Substitutions in a nanobody directed at TusB

The target is the sulfurtransferase complex subunit TusB from Gammaproteobacteria.

Target sequence: MSSLHTISRSSQHELLQACLKIINPGDEILFIEDGVYYCCDKKSLSLISRDNYVYGLREDLVARGLRDKQDALVEVVGYHKFVELTVQHSKTVSWF

Starting nanobody, numbered sequentially along the chain: EVQLVESGGGLVQPGGSLTLSCAASGFTISNYYLAWYRQAPGKKRELVAGVLPDGGTNYMDSVKGRFTISRDNAKNSVYLQMNSLRAEDTAVYYCAAVDISSDDPDNLYWGQGTLVTVSS

Co-folded model of the target and the binder:
């Protein structure tokens, strides 16, 4: 059983750090809202294990002028994929 | 010796409320990520809610809006306010603490658990 972690703020950097302390292999991370600023933070992204895939919500990246500025590790996804991720994982955990 | 001691569990009707408390001793919580996990019979332990030293929080979506985690560093304690309780919330609830600045994989402390039963 695996979890989808949604991270909606970037201003305290410790949200991702705390998430990484409790994340399991096969869990995935989706940056939404102000959390999409992490998508451009190569240092923070480098701490994420290769066992945990990372996504950024397209609509939130566009709204903040960050489309095409995201790191190569981040897969940009729309709402259709977001819905699929919530179905693929048994639990969703919101970080804010 | 490091200890986390939970209290406040009990029997409550659906729609009711409980407040869980966790008192820490042997260390100061101010720099720790503090969390509540729960384990229902026959299920794996799952993260319910957490709070960072700077006040950032996380919640499992099924409890978001119903549960509130808080910390009181002066009392070296963490709390879980549980409202609008449902039968699915029945579990043993565990307090946990982890130093997020440490590389030590064994730096996660657990309490003994407190039983919450939601039954009509």
């Amino acid at each position: 059983m695996s979890s989808l972690h949604t991270i909606s703020r970037s201003s305290q950097h410790e949200l991702l750090q705390a998430c990484l302390k409790i994340i399991n292999p096969g869990d995935e991370i989706l940056f939404i809202e102000d959390g999409v600023y992490y998508c451009c933070d190569k240092k923070s992204l480098s701490l994420i294990s290769r066992d945990n895939y990372v996504y950024g919500l397209r609509e939130d990246l566009v709204a903040r002028g960050l489309r095409d500025k995201q790191d190569a590790l981040v897969e940009v996804v729309g709402y259709h994929k977001f819905v699929e991720l919530t179905v693929q994982h048994s639990k969703t955990v919101s970080w804010f | 010796e490091v200890q986390l001691v939970e209290s406040g569990g009990g029997l409550v009707q659906p729609g009711g409320s409980l407040t869980l408390s966790c008192a820490a001793s042997g260390f100061t919580i101010s720099n720790y990520y503090l969390a509540w996990y729960r384990q229902a019979p026959g299920k794996k332990r799952e993260l319910v809610a957490g709070v960072l030293p700077d006040g950032g929080t996380n919640y499992m979506d099924s409890v978001k809006g119903r549960f509130t985690i808080s910390r009181d560093n002066a009392k070296n304690s963490v709390y879980l306010q549980m409202n609008s309780l449902r039968a699915e919330d029945t579990a043993v609830y565990y307090c946990a603490a982890v130093d997020i600045s440490s590389d030590d994989p064994d730096n996660l402390y657990w309490g003994q658990g407190t039983l919450v039963t939601v039954s009509s």

All structures and outcomes here are computed predictions, and none is measured in an experiment.

The first step makes three substitutions in the nanobody, N58A in CDR2 and V98L and L108D in CDR3, and the predicted effect is positive. Ala58 keeps contact with target Trp95 but gives up Val93. Leu98 rests against target Lys21, which valine only grazed, and Asp108 forms a salt bridge to that lysine where leucine had no lasting partner. The backbone of binder Asp99 also gains a hydrogen bond to Lys21. The three share the credit, and this design becomes the baseline, the best so far.

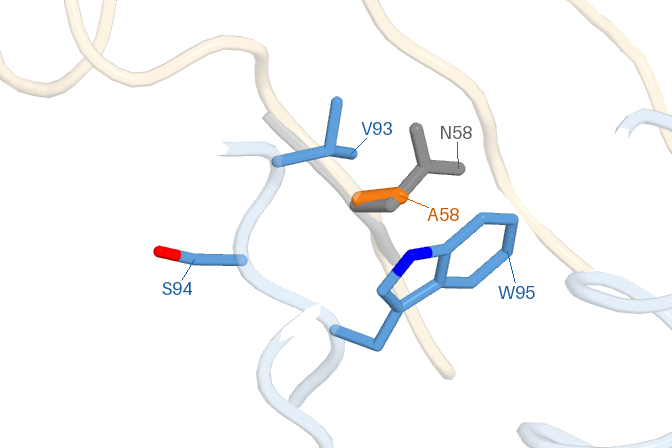
N58A beside target Val93, Ser94 and Trp95, with the old side chain gray, the new one orange and the target residues blue. Only one of the repeated predictions is pictured each time, with dashes for its possible hydrogen bonds; the text goes by what most predictions agree on, which may be fewer bonds.

With D54H and G55Q in CDR2, computed binding goes up. Asp54 hydrogen bonded to target His13, whereas His54 bonds to target Glu14, and Gln55 adds a hydrogen bond to target Gln12. Removing a negative charge near Glu14 may also contribute. Both substitutions join the baseline.

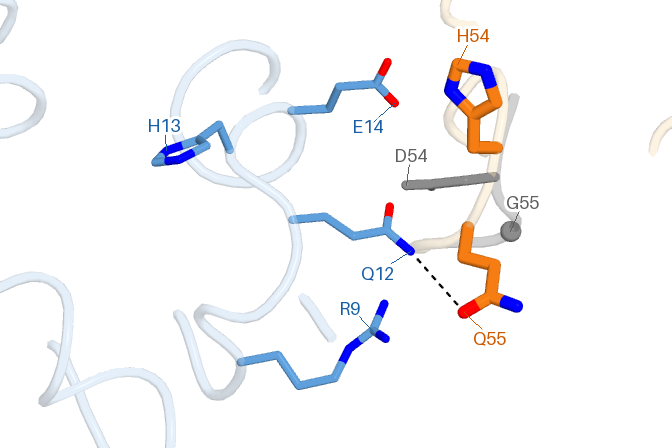
D54H and G55Q with target Arg9, Gln12, His13 and Glu14.

The reversion Q55G is expected to hurt. Glycine loses both the packing and the hydrogen bond with target Gln12, suggesting that the glutamine contributes in its own right. Gln55 stays.

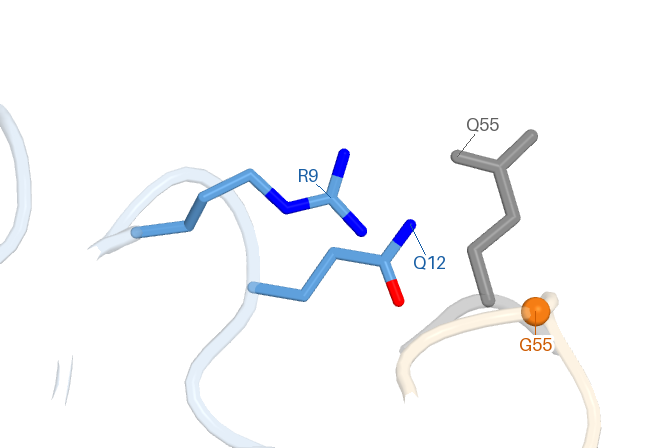
Q55G near target Arg9 and Gln12.

Next come T57Y and A58L in CDR2, and the modelled interface deteriorates sharply. Tyr57 retains the backbone hydrogen bond to target Phe96 and adds packing there, while Leu58 reaches target Val93 as well as Trp95. Binder Ile100, however, loses target Lys21. The extra bulk may shift how the nanobody sits, and the pair is dropped.

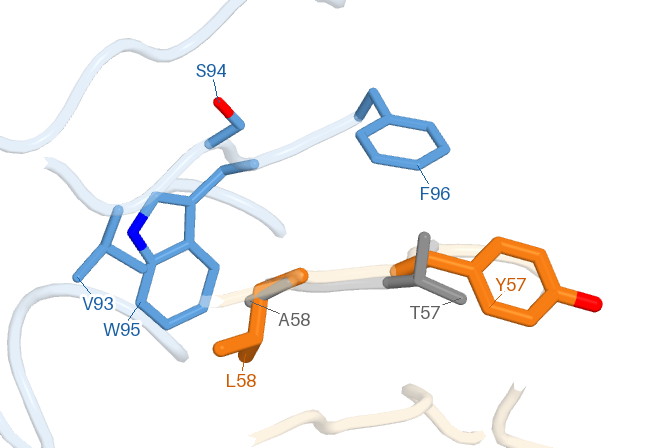
T57Y and A58L along target Val93 to Phe96.

Combining H54S and Q55G with I100V in CDR3 has a strongly negative predicted effect. The shorter CDR2 residues lose their hydrogen bonds to target Glu14 and Gln12. Ile100 spanned Glu14, Gln17, Ala18 and Lys21 on the target helix, but valine covers only the last two. Any of these losses could matter, and the baseline stands.

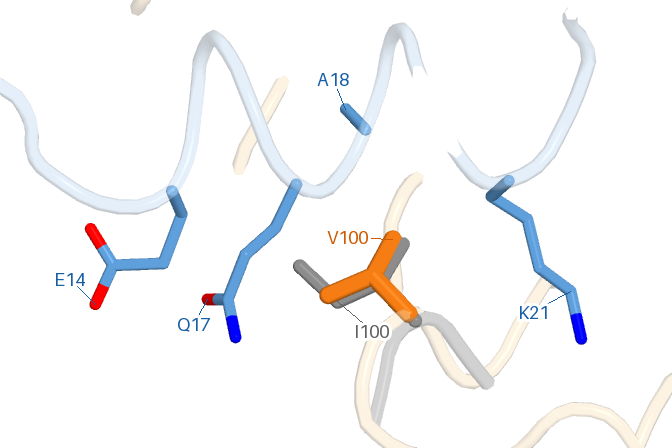
I100V with target Glu14, Gln17, Ala18 and Lys21.

D108K reverses a charge, and computed binding goes down. The salt bridge to target Lys21 disappears, as expected when both residues are positive, and binder His54, Asp99 and Ile100 each lose a hydrogen bond. Asp108 is retained.

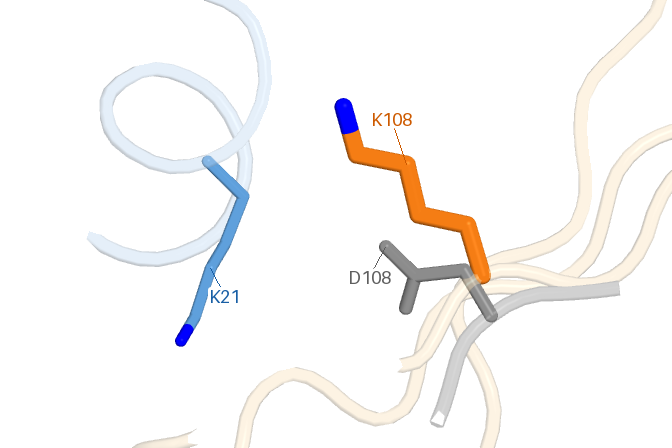
D108K and target Lys21.

For Q55E, the predicted effect is about neutral. Glutamate trades the contacts with target Gln12 for a salt bridge to target Arg9, while binder Ile100 loses its backbone hydrogen bond to target Gln17. Position 55 seems able to use either polar partner. The baseline keeps glutamine.

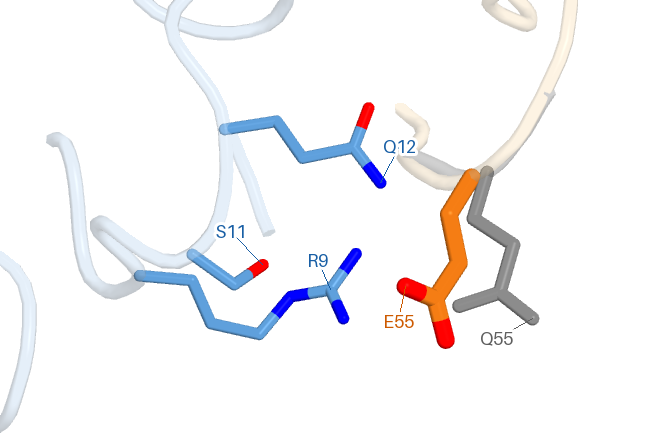
Q55E with target Arg9, Ser11 and Gln12.

The next step is Y33L in CDR1, and the modelled interface improves greatly. Tyrosine lay against target Ala18 and Trp95, whereas leucine lies against Ala18 and Ile22. Binder Leu47, Leu52 and Pro53 gain contacts with target Ile22, Trp95 and Glu14, respectively. A smaller hydrophobic side chain plausibly lets the surrounding surface settle onto the target. Leu33 enters the baseline.

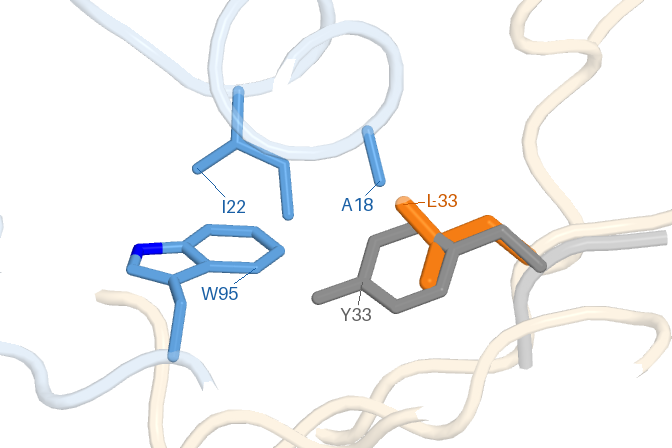
Y33L among target Ala18, Ile22 and Trp95.

On its own, A58L lowers computed binding. Leucine adds a contact with target Val93, but binder Leu33, Leu52 and Ile100 lose target Ala18, Trp95 and Glu14, respectively. A local gain apparently costs packing elsewhere, so Ala58 remains.

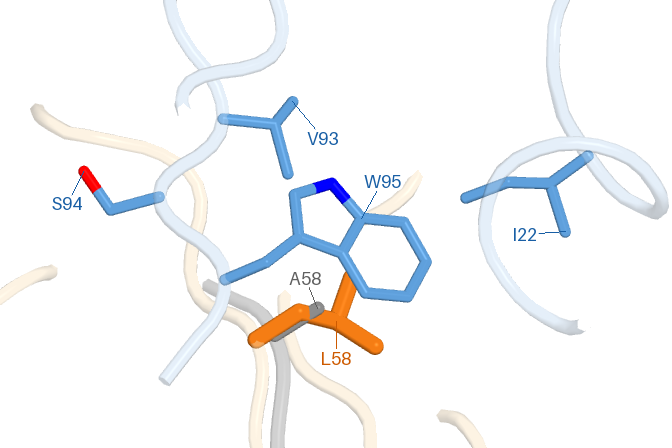
A58L with target Ile22, Val93 and Trp95.

G56K in CDR2 together with I100P is expected to hurt badly. Lys56 leans on target Leu15 and Phe96, which glycine hardly reached. Pro100 only brushes target Gln17 and Lys21, giving up isoleucine's broad packing and its backbone hydrogen bond. Proline may also distort the loop, although its effect is not isolated here. Neither is kept.

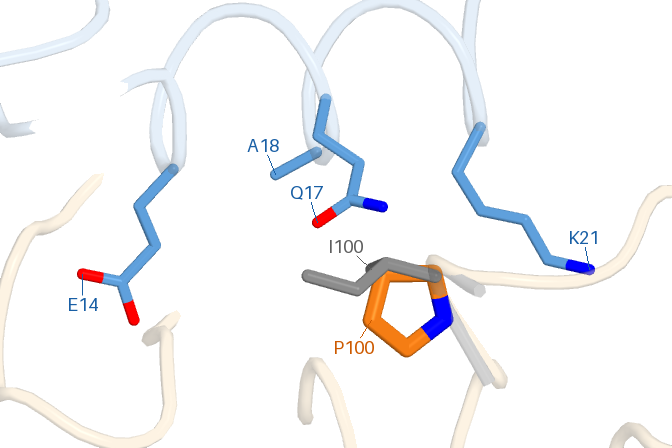
I100P beside target Glu14, Gln17, Ala18 and Lys21.

With A58Y, computed binding goes down steeply. Like leucine, tyrosine touches target Val93 and Trp95, while binder Leu52 loses Trp95; here binder Leu33 also loses target Ile22. The larger penalty for the larger side chain suggests that room is limited. The baseline keeps alanine.

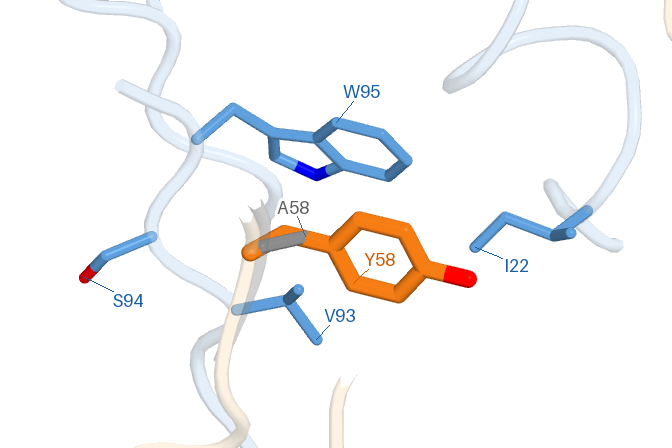
A58Y with target Ile22, Val93 and Trp95.

The predicted effect of L52I, G56V and I100V is negative. In CDR2, Leu52 packed against target Glu14, Leu15, Ala18 and Trp95, which isoleucine merely skims. Val100 again covers only target Ala18 and Lys21. The contacts of Val56 with target Arg9, Gln12, Leu15 and Phe96 apparently cannot compensate, and all three are discarded.

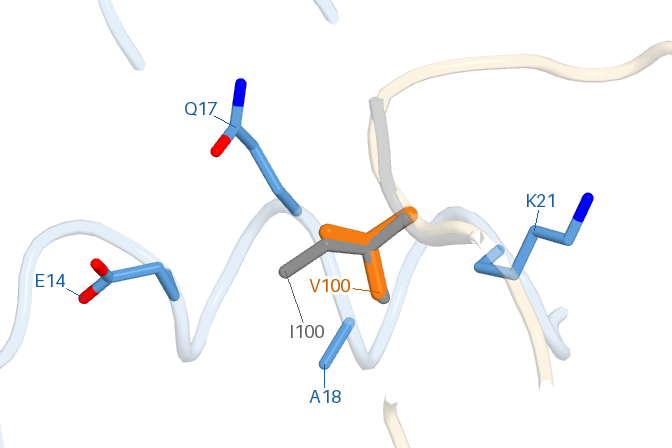
I100V alongside target Glu14, Gln17, Ala18 and Lys21.

L33Y and D108L restore two starting residues, and the modelled interface deteriorates markedly. Tyr33 trades target Ile22 for Trp95, and binder Leu47 and Leu52 lose contacts they had gained with Leu33. Leu108 cannot form the salt bridge to target Lys21. The baseline is unchanged.

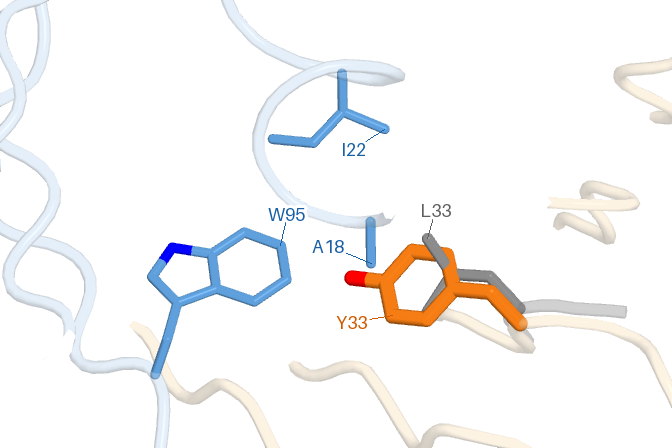
L33Y among target Ala18, Ile22 and Trp95.

When L52I, H54D and A58L are made together, computed binding falls a long way. Ile52 loses target Ala18 and Trp95, and Asp54 replaces a hydrogen bond to target Glu14 with a nearby like charge. Leu58 reaches target Val93, but binder Leu33 loses its hold on the helix. Repulsion and poorer fit probably combine, and the set is rejected.

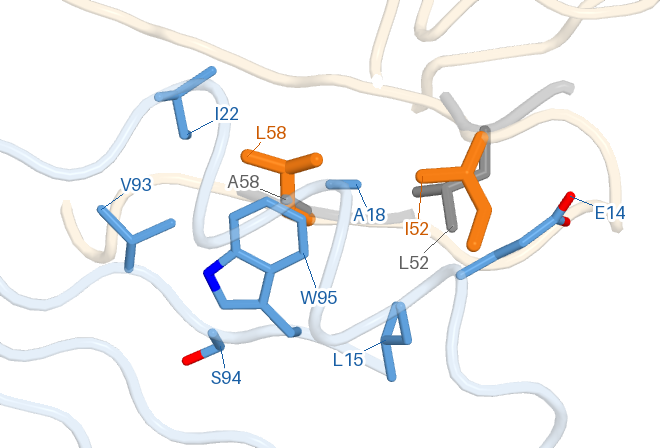
L52I and A58L with target Glu14, Leu15, Ala18, Ile22, Val93 and Trp95.

A step combining L52I, G56T and T57E is expected to hurt. Thr56 gains packing against target Leu15 and Phe96, and Glu57 preserves the backbone bond to Phe96. Ile52 makes only glancing contacts, and binder Pro53 loses target Glu14. Isoleucine branches closer to the backbone than leucine and may fit less well, but it is never tested alone. None is carried forward.

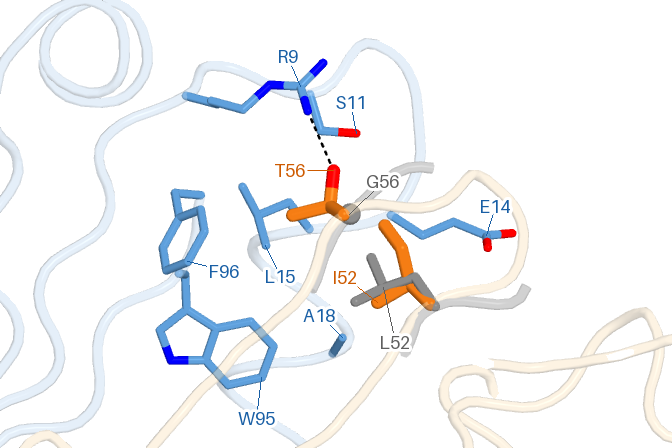
L52I and G56T near target Glu14, Leu15, Ala18, Trp95 and Phe96.

For L52F, G56V and T57I, the predicted effect is strongly negative. Phe52 keeps target Glu14 and Ala18 but loses Leu15 and Trp95, which binder Ile57 now touches, and Val56 meets target Phe96. Binder Pro53 loses its packing on Glu14, and binder His54 its hydrogen bond. The added hydrophobic bulk seems to rearrange CDR2 unfavorably, and the baseline holds.

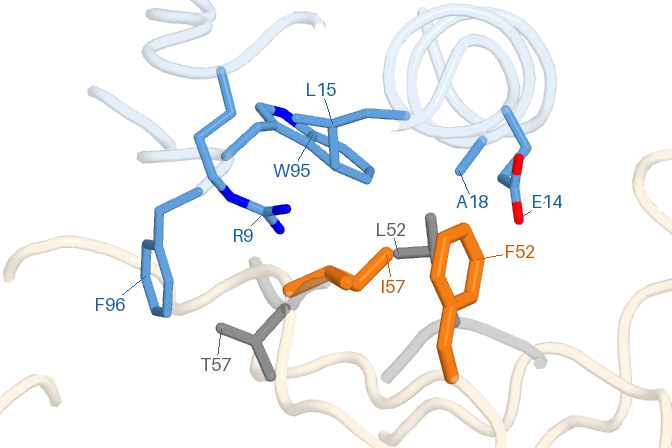
L52F and T57I with target Glu14, Leu15, Ala18, Trp95 and Phe96.

D108L alone sends computed binding sharply down. Leucine finds no stable contact to replace the salt bridge with target Lys21, and binder Leu33 and Ile100 lose packing on target Ile22 and Gln17, respectively. This isolates the value of Asp108, which stays.

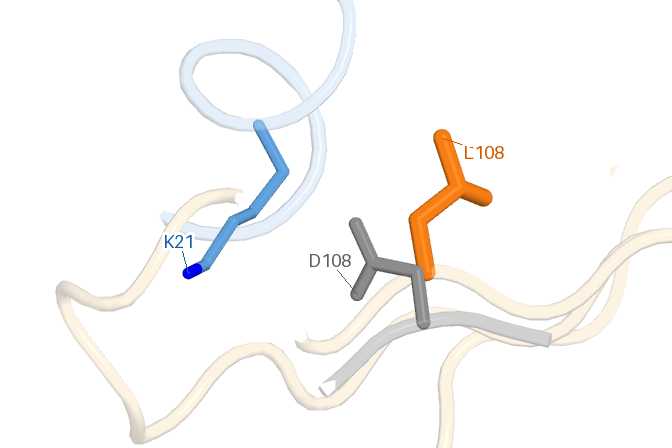
D108L and target Lys21.

With A58V, S102A and D108E, the modelled interface deteriorates. Val58 touches target Trp95 as alanine did, while binder Leu33 loses target Ala18. In CDR3, Ala102 lacks serine's backbone hydrogen bond to target Lys21, and Glu108 makes no salt bridge despite keeping the charge. Side-chain length may therefore matter at 108, though the three effects cannot be separated. These substitutions are not adopted.

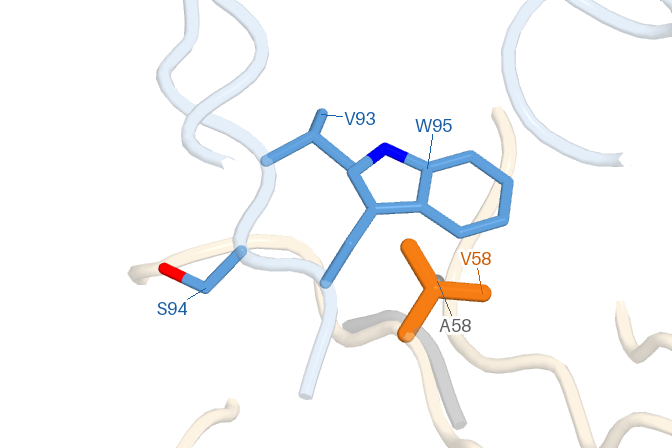
A58V beside target Val93, Ser94 and Trp95.

The best design carries Y33L, D54H, G55Q, N58A, V98L and L108D. Its interface is modelled with confidence, and its predicted binding is far better than that of the starting nanobody.

Final sequence: EVQLVESGGGLVQPGGSLTLSCAASGFTISNYLLAWYRQAPGKKRELVAGVLPHQGTAYMDSVKGRFTISRDNAKNSVYLQMNSLRAEDTAVYYCAALDISSDDPDNDYWGQGTLVTVSS

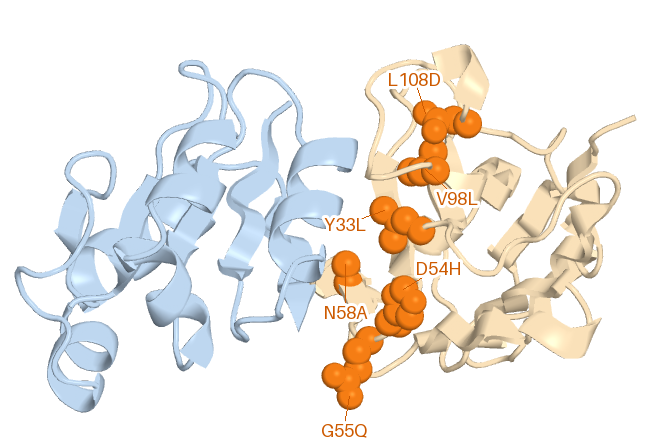
The final complex, with the target pale blue, the binder pale orange and the side chains that differ from the start as orange spheres.

The predictions favor a binder that holds both the helix and the terminal strand of TusB. Along the strand, binder Thr57, Tyr59 and Asp61 pair backbone to backbone with target Phe96, Ser94 and Thr92, and binder Glu46 forms a salt bridge with target Lys91. Position 58 does best as a small alanine against target Trp95. On the helix, the favored binder side chains are aliphatic: leucines at 33, 47, 52 and 98 and isoleucine at 100. Target Lys21 is best met by Asp108 and by the CDR3 backbone at 99 and 102, and target Glu14 by a hydrogen-bonding partner such as His54. Glutamine or glutamate is preferred to glycine at 55, although Gln55 has no firm contact in the final model.

The predictions disfavor tyrosine at binder position 33, bulk at 58, and leucine or lysine at 108. Less certainly, since they appear only in combinations, they disfavor aspartate at 54 and the tested replacements for Leu52 and Ile100. Larger residues at 56 to 58 often add contacts of their own, but in these models the gains come with lost packing elsewhere.